# Fitting a minibinder to an HPr kinase/phosphorylase domain

The starting design is a 74-residue minibinder that rests two helices on its target, the HPr kinase/phosphorylase C-terminal domain-containing protein of a Gammaproteobacteria bacterium.

Target sequence: MTRNSLSESHHGILMNLSGYGVFITGKPGIGKSSLAIELLHHDYQLIADDVIDFELDNHSNVVGHCPDMLSGLLHSRELGLLSVPDLFGIEAWAKQFKLDHVIYLQKNSLQSSSIMPEPDVYTVCGKPFSVLKLDINNPASLHHRIMTWLAKQSSNNDTATDFCKRQQHQMALQ

Starting design: SPPLSSENLYEIAEILFRLYKYLRRRLFEVTQRYREREAREGPNEENEEAYEREKRAIEAALEAIYRLFLRLFA

Predicted complex (target, then binder):
Amino acid sequence: MTRNSLSESHHGILMNLSGYGVFITGKPGIGKSSLAIELLHHDYQLIADDVIDFELDNHSNVVGHCPDMLSGLLHSRELGLLSVPDLFGIEAWAKQFKLDHVIYLQKNSLQSSSIMPEPDVYTVCGKPFSVLKLDINNPASLHHRIMTWLAKQSSNNDTATDFCKRQQHQMALQ
Amino acid sequence: SPPLSSENLYEIAEILFRLYKYLRRRLFEVTQRYREREAREGPNEENEEAYEREKRAIEAALEAIYRLFLRLFA
């Protein structure tokens, strides 16, 4: 195995969530593999567990690749080494995917210092990505919080005018 | 020589995967520590030689693990 200096290795999980490449990271043991299993049961697609090799493509997109040795595999402390294609179907794994979003899983104390989300930037191959920080102690489903955030990111491409028009229309129907 | 059982092969695969992942993390940590030191202190031949020696040792171990995996499973 020979690595060129143009690739960048990062630790976490890369998944395709409804067409969005999402890199999920956090401290070892925070529950990343458990989240991946949950997302696989919701018919999302895994690219890589634990180690992702990122590089820029010809269009300056950051693309994450699963190392050959780890292809199609997910390691769970409780369940052992799992073959994702065998358990979830051949379409549940892909060798590579474009990175769109970054999520950082964390464990906060009961003393929270922030009422408002404070987005950070996570840089991969020189490209900045906004980070959603999620507290694993929050009882709300990680899956639902992630998908709501992704939907919000997509609607941010809509103008504020479009939101106001929809609300005005709804009020006119009273 | 007797063939390995399916259960033994699975156990070997899990060990190889865990070791491979550990070494990839170790390689990342070694590289990040070296880059941070060089950025802070500037180029240093002793630091570079030590880094290259450790990097090459980890890369050789990763290659050996991958080749063993291919021999057993490909």

The binder's first helix makes most of the contacts. Its Tyr10, Phe17 and Tyr20 cover a hydrophobic stretch formed by target Met69, Leu70, Leu73 and Leu81, while its Lys21, Arg24 and Arg25 pair with target Asp49, Asp53 and Asp50, respectively. From the second helix, Tyr66 and Phe69 reach target Met69.

All structures and binding effects here are computed, not measured. Each variant mutates the binder and is compared with the parent sequence, the best design up to that point.

## 1. Y20F/Y66V

What's the verdict on Y20F/Y66V?

Prediction: Unfavourable, with weaker binding. Binder Phe20 keeps the tyrosine's contacts with target Met69 and Leu70 and adds Pro67. On the second helix, Val66 still reaches target Met69 but loses Asp68. The missing ring at 66 may be the cost, though neither mutation is tested alone.

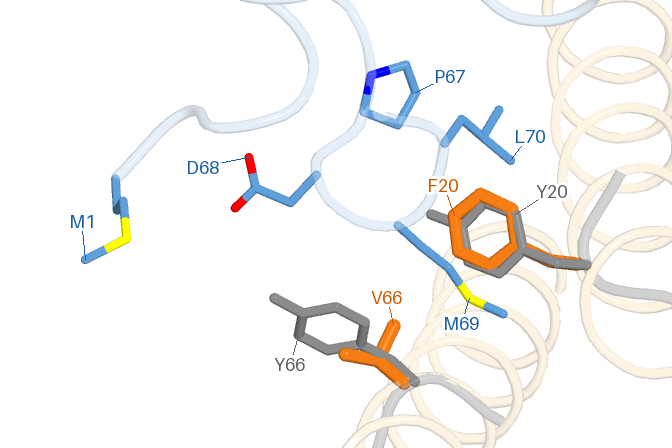
Y20F/Y66V near target Pro67, Asp68, Met69 and Leu70, with old side chains gray, new ones orange and target residues blue. Here and below, any dashes link polar atoms that lie close in one sampled model; only those that persist from model to model count as bonds in the text.

## 2. F17I/R25H

True or false: F17I/R25H changes binding very little.

Prediction: False; binding improves. Binder Ile17 keeps target Leu70, Leu73 and Leu81 and adds Met69. His25 trades the salt bridge to target Asp50 for hydrogen bonds and packing with both Asp50 and His11. Either closer fit could explain the gain, and both mutations enter the parent sequence.

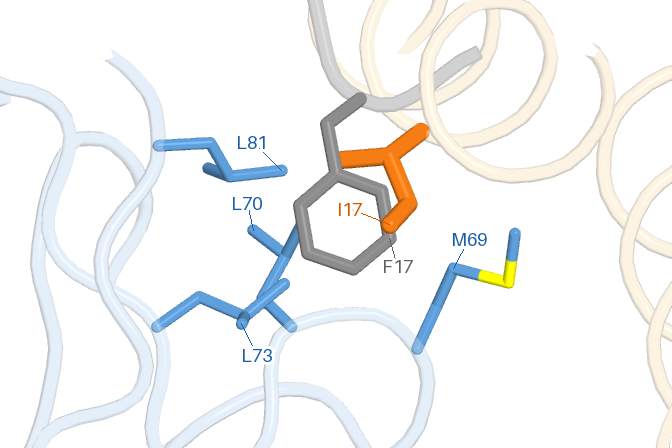
F17I with target Met69, Leu70, Leu73 and Leu81.

## 3. Q32R

Is binding gained or reduced with Q32R?

Prediction: Neither; it's about the same. At binder position 32, neither glutamine nor arginine makes a lasting target contact, so the added charge apparently has no partner. Gln32 stays.

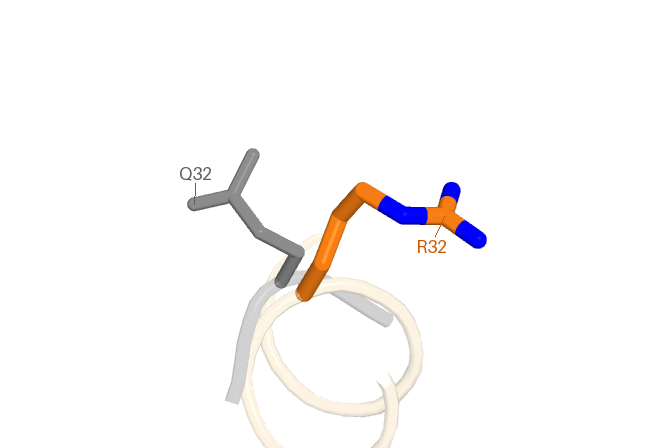
Q32R, with no target residue near enough to draw.

## 4. E14R

What's the verdict on E14R?

Prediction: Neutral, with binding essentially unchanged. Binder Glu14 lies against target Leu81 in this parent, and arginine only grazes it. Tolerance of a reversed charge suggests that charge matters little here. Glu14 stays.

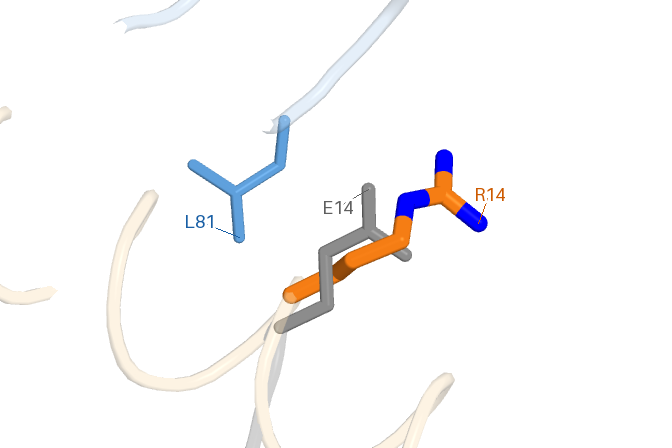
E14R beside target Leu81.

## 5. Q32R/R35E

True or false: Q32R/R35E changes binding very little.

Prediction: True. Binder position 32 again finds no partner. Arg35 has no stable contact either, and its glutamate replacement merely brushes target Arg3, probably too lightly for the opposite charges to help. Neither mutation is kept.

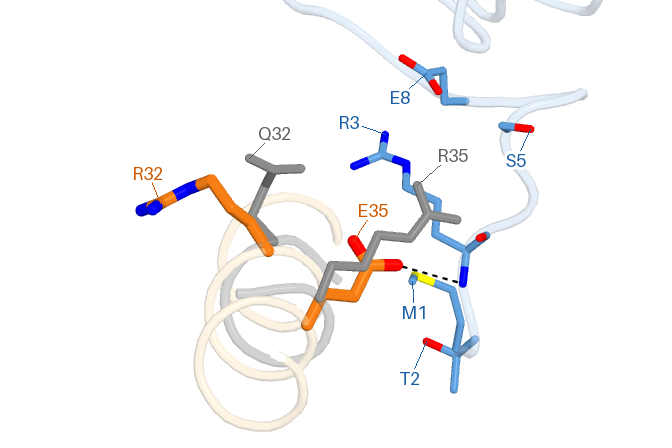
Q32R/R35E near target Met1, Thr2, Arg3, Ser5 and Glu8.

## 6. I17V/I58L

Is binding gained or reduced with I17V/I58L?

Prediction: Gained. Binder Val17 retains target Leu81 but gives up Met69, Leu70 and Leu73. Position 58, on the second helix, makes no lasting target contact with either side chain. The contacts don't explain the gain, and it can't be assigned to one mutation. Both are carried forward.

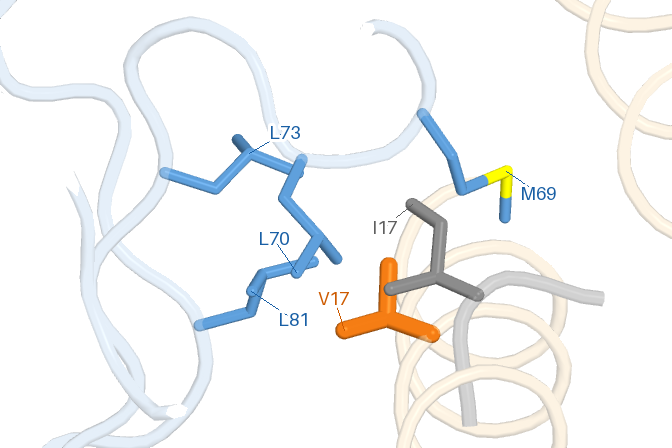
I17V with target Met69, Leu70, Leu73 and Leu81.

## 7. R24D

What's the verdict on R24D?

Prediction: Unfavourable, with much weaker binding. Binder Arg24 forms a salt bridge with target Asp53, hydrogen-bonds to Ser9 and lies against Val51. Aspartate keeps the last two and finds target Arg3 and His11, but loses the Asp53 bridge. Binder His25 also loses its hydrogen bond to His11. The new contacts apparently can't make up for putting an acid near Asp53.

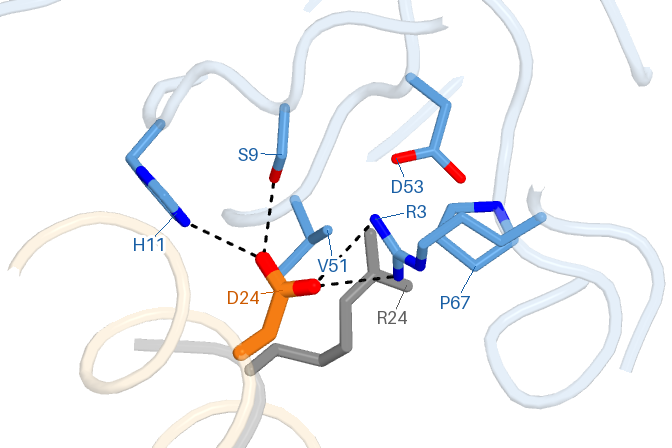
R24D among target Arg3, Ser9, His11, Val51 and Asp53.

## 8. V17I/Y20Q

True or false: V17I/Y20Q changes binding very little.

Prediction: False; binding deteriorates sharply. In the parent, binder Val17 touches target Leu81, and Tyr20 covers Pro67, Met69 and Leu70. The variant has no reliable placement, so its contacts are unknown. Since Ile17 was accommodated earlier, polar glutamine on this hydrophobic patch is the likelier cause.

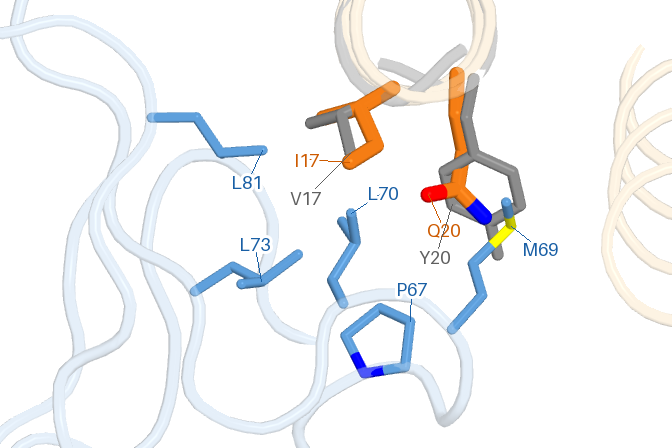
V17I/Y20Q with target Pro67, Met69, Leu70, Leu73 and Leu81.

## 9. Y66F

Is binding gained or reduced with Y66F?

Prediction: Neither; it barely moves. Binder Phe66 sits against target Asp68 and Met69 just as tyrosine does, suggesting that the ring supplies the contact and the hydroxyl is dispensable. Tyr66 stays.

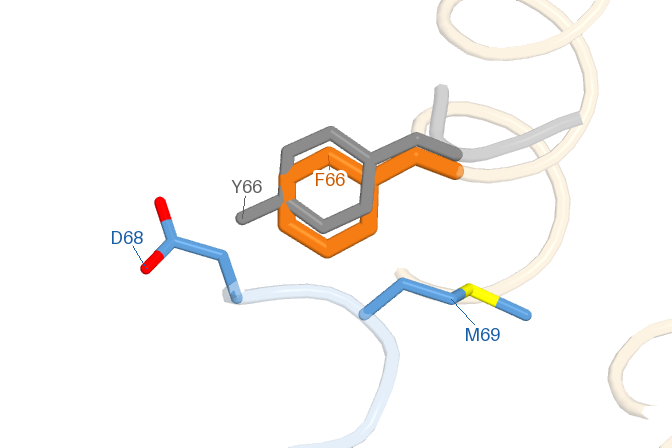
Y66F beside target Asp68 and Met69.

## 10. K21F

What's the verdict on K21F?

Prediction: Neutral, with similar binding. Binder Phe21 gives up lysine's salt bridge to target Asp49, keeps Asp50 and Leu70, and adds His75. Binder His25 stops packing against Asp50. The ring's broader surface may offset these losses. Lys21 stays.

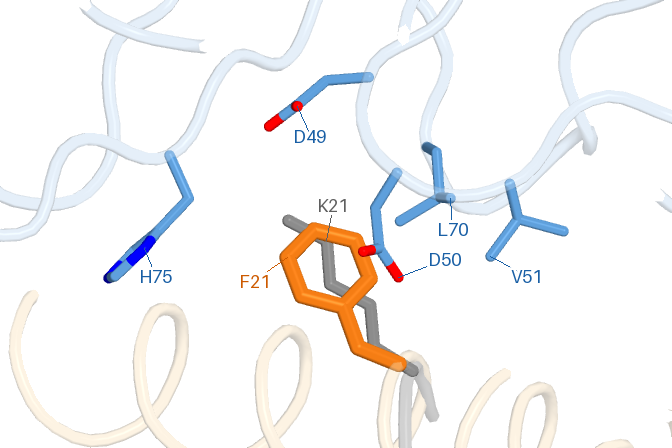
K21F among target Asp49, Asp50, Leu70 and His75.

## 11. Y10L/K21S

True or false: Y10L/K21S changes binding very little.

Prediction: False; binding weakens. Binder Tyr10 rests on target Leu81 and hydrogen-bonds to its backbone; leucine does neither. Ser21 hydrogen-bonds to target Asp50 but loses lysine's salt bridge and packing, and binder His25 again loses its packing on Asp50. Either smaller side chain could be responsible.

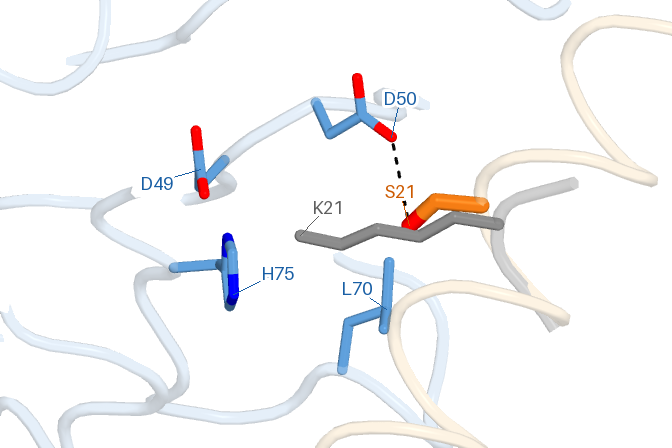
K21S near target Asp49, Asp50, Leu70 and His75.

## 12. Y10H/R24E

Is binding gained or reduced with Y10H/R24E?

Prediction: Greatly reduced. The variant can't be placed with confidence. It replaces both the binder tyrosine that holds target Leu81 and the arginine paired with target Asp53. A second acid at 24 fits the charge mismatch inferred for R24D, although His10 may contribute.

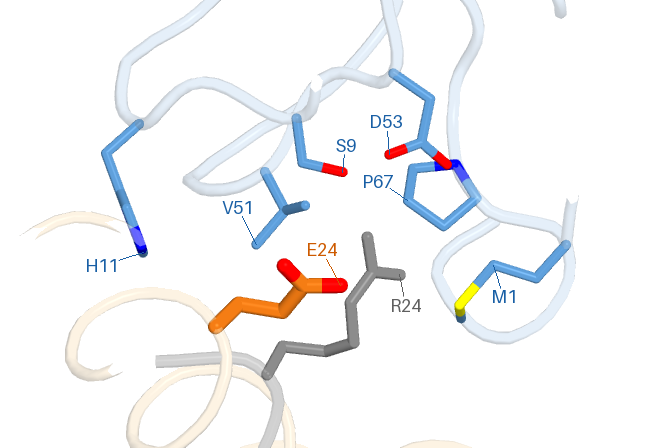
R24E near target Ser9, His11, Val51 and Asp53.

## 13. E14D/Y20V

What's the verdict on E14D/Y20V?

Prediction: Unfavourable, with far weaker binding. In this parent, binder Glu14 hydrogen-bonds to target His75 and packs against His75 and Leu81; aspartate keeps only the hydrogen bond. Val20 retains target Met69 but loses Pro67 and Leu70. New contacts from binder Val17 and Lys21 don't compensate. Given the tolerance of E14R, losing the ring at 20 seems the larger problem.

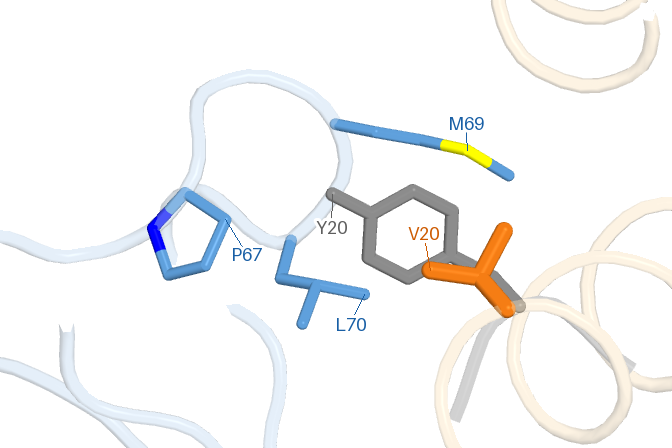
Y20V with target Pro67, Met69 and Leu70.

## 14. F28T

True or false: F28T changes binding very little.

Prediction: False; binding improves. Binder Phe28 only packs against target His11, whereas threonine both packs and forms a hydrogen bond. A small hydroxyl-bearing side chain seems a better match for this polar strand residue. Thr28 joins the parent sequence.

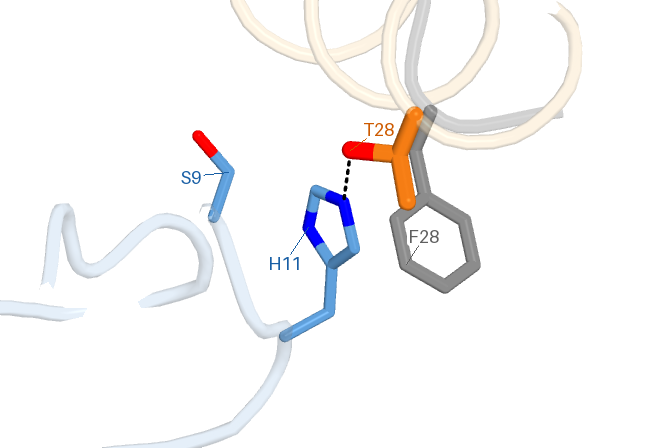
F28T beside target Ser9 and His11.

## 15. F69R

Is binding gained or reduced with F69R?

Prediction: Sharply reduced. Binder Arg69 still touches target Met69, but a charged group probably suits that hydrophobic side chain poorly. The first helix is affected too: Thr28 loses target His11, and Glu14 stops packing against target His75 as Arg18 moves onto it.

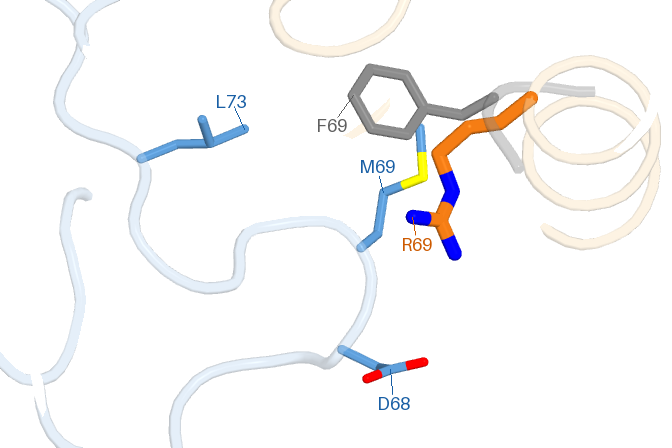
F69R near target Asp68, Met69 and Leu73.

## 16. Y66V/F69R

What's the verdict on Y66V/F69R?

Prediction: Unfavourable, with much weaker binding. Both second-helix rings that meet target Met69 are gone, and no dependable binding position emerges. F69R is already costly alone, so the share due to Val66 is unclear.

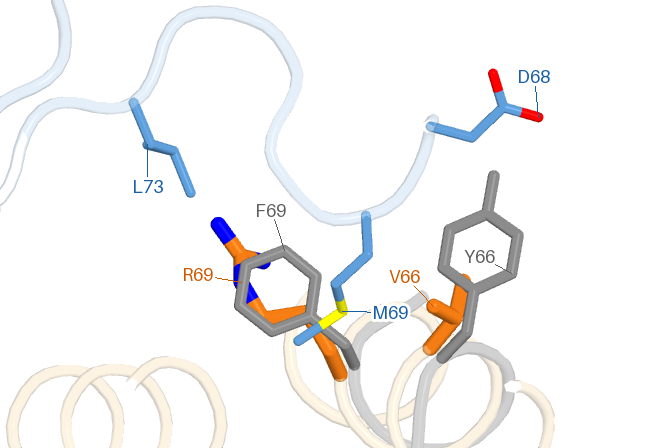
Y66V/F69R laid onto the earlier design's pose, near target Asp68, Met69 and Leu73.

## 17. Q32R/F69R

True or false: Q32R/F69R changes binding very little.

Prediction: False; binding falls steeply. Binder Arg32 still finds no partner, and Arg69 still touches target Met69. Binder Thr28 and Glu14 lose the same contacts as with F69R alone, pointing to that mutation as the cause.

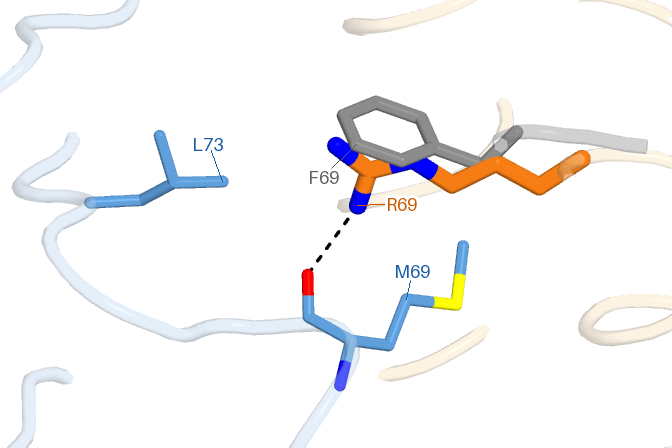
F69R with target Met69 and Leu73.

## The resulting design

The best design overall is variant 14, which carries F17V/R25H/F28T/I58L relative to the start. It is predicted to bind far better than the starting design, with a confidently modelled interface.

Final sequence: SPPLSSENLYEIAEILVRLYKYLRHRLTEVTQRYREREAREGPNEENEEAYEREKRALEAALEAIYRLFLRLFA

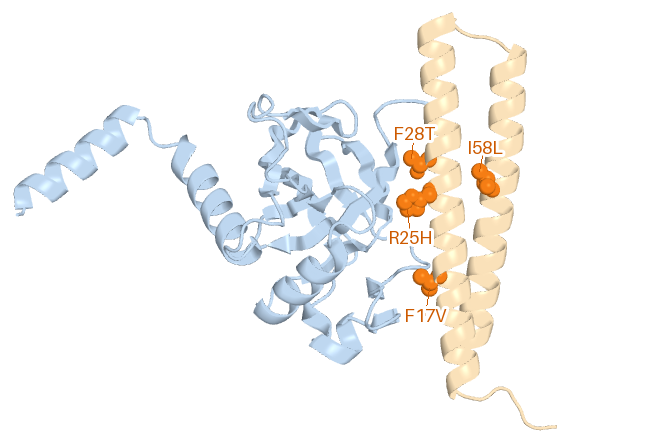
The final complex, with the target pale blue, the binder pale orange and side chains that differ from the start as orange spheres.

## What does this target want from a binder?

On the hydrophobic stretch, the predictions favour aromatic rings: binder Tyr20 over target Pro67, Met69 and Leu70, Phe69 against target Met69, and tyrosine or phenylalanine at 66. Beside target Leu81, they favour binder Tyr10 and a small aliphatic residue at 17. The evidence for positions 10, 17 and 20 comes only from paired mutations.

On the polar side, they favour binder Arg24 facing target Asp53, Thr28 hydrogen-bonded to target His11, and probably His25 linking His11 and Asp50. Binder position 21 accepts lysine or phenylalanine, while the charge changes tried at 14, 32 and 35 make little predicted difference.

The predictions argue most clearly against an acid at binder position 24 or arginine at 69, and more tentatively against small or polar replacements for the ring at 20.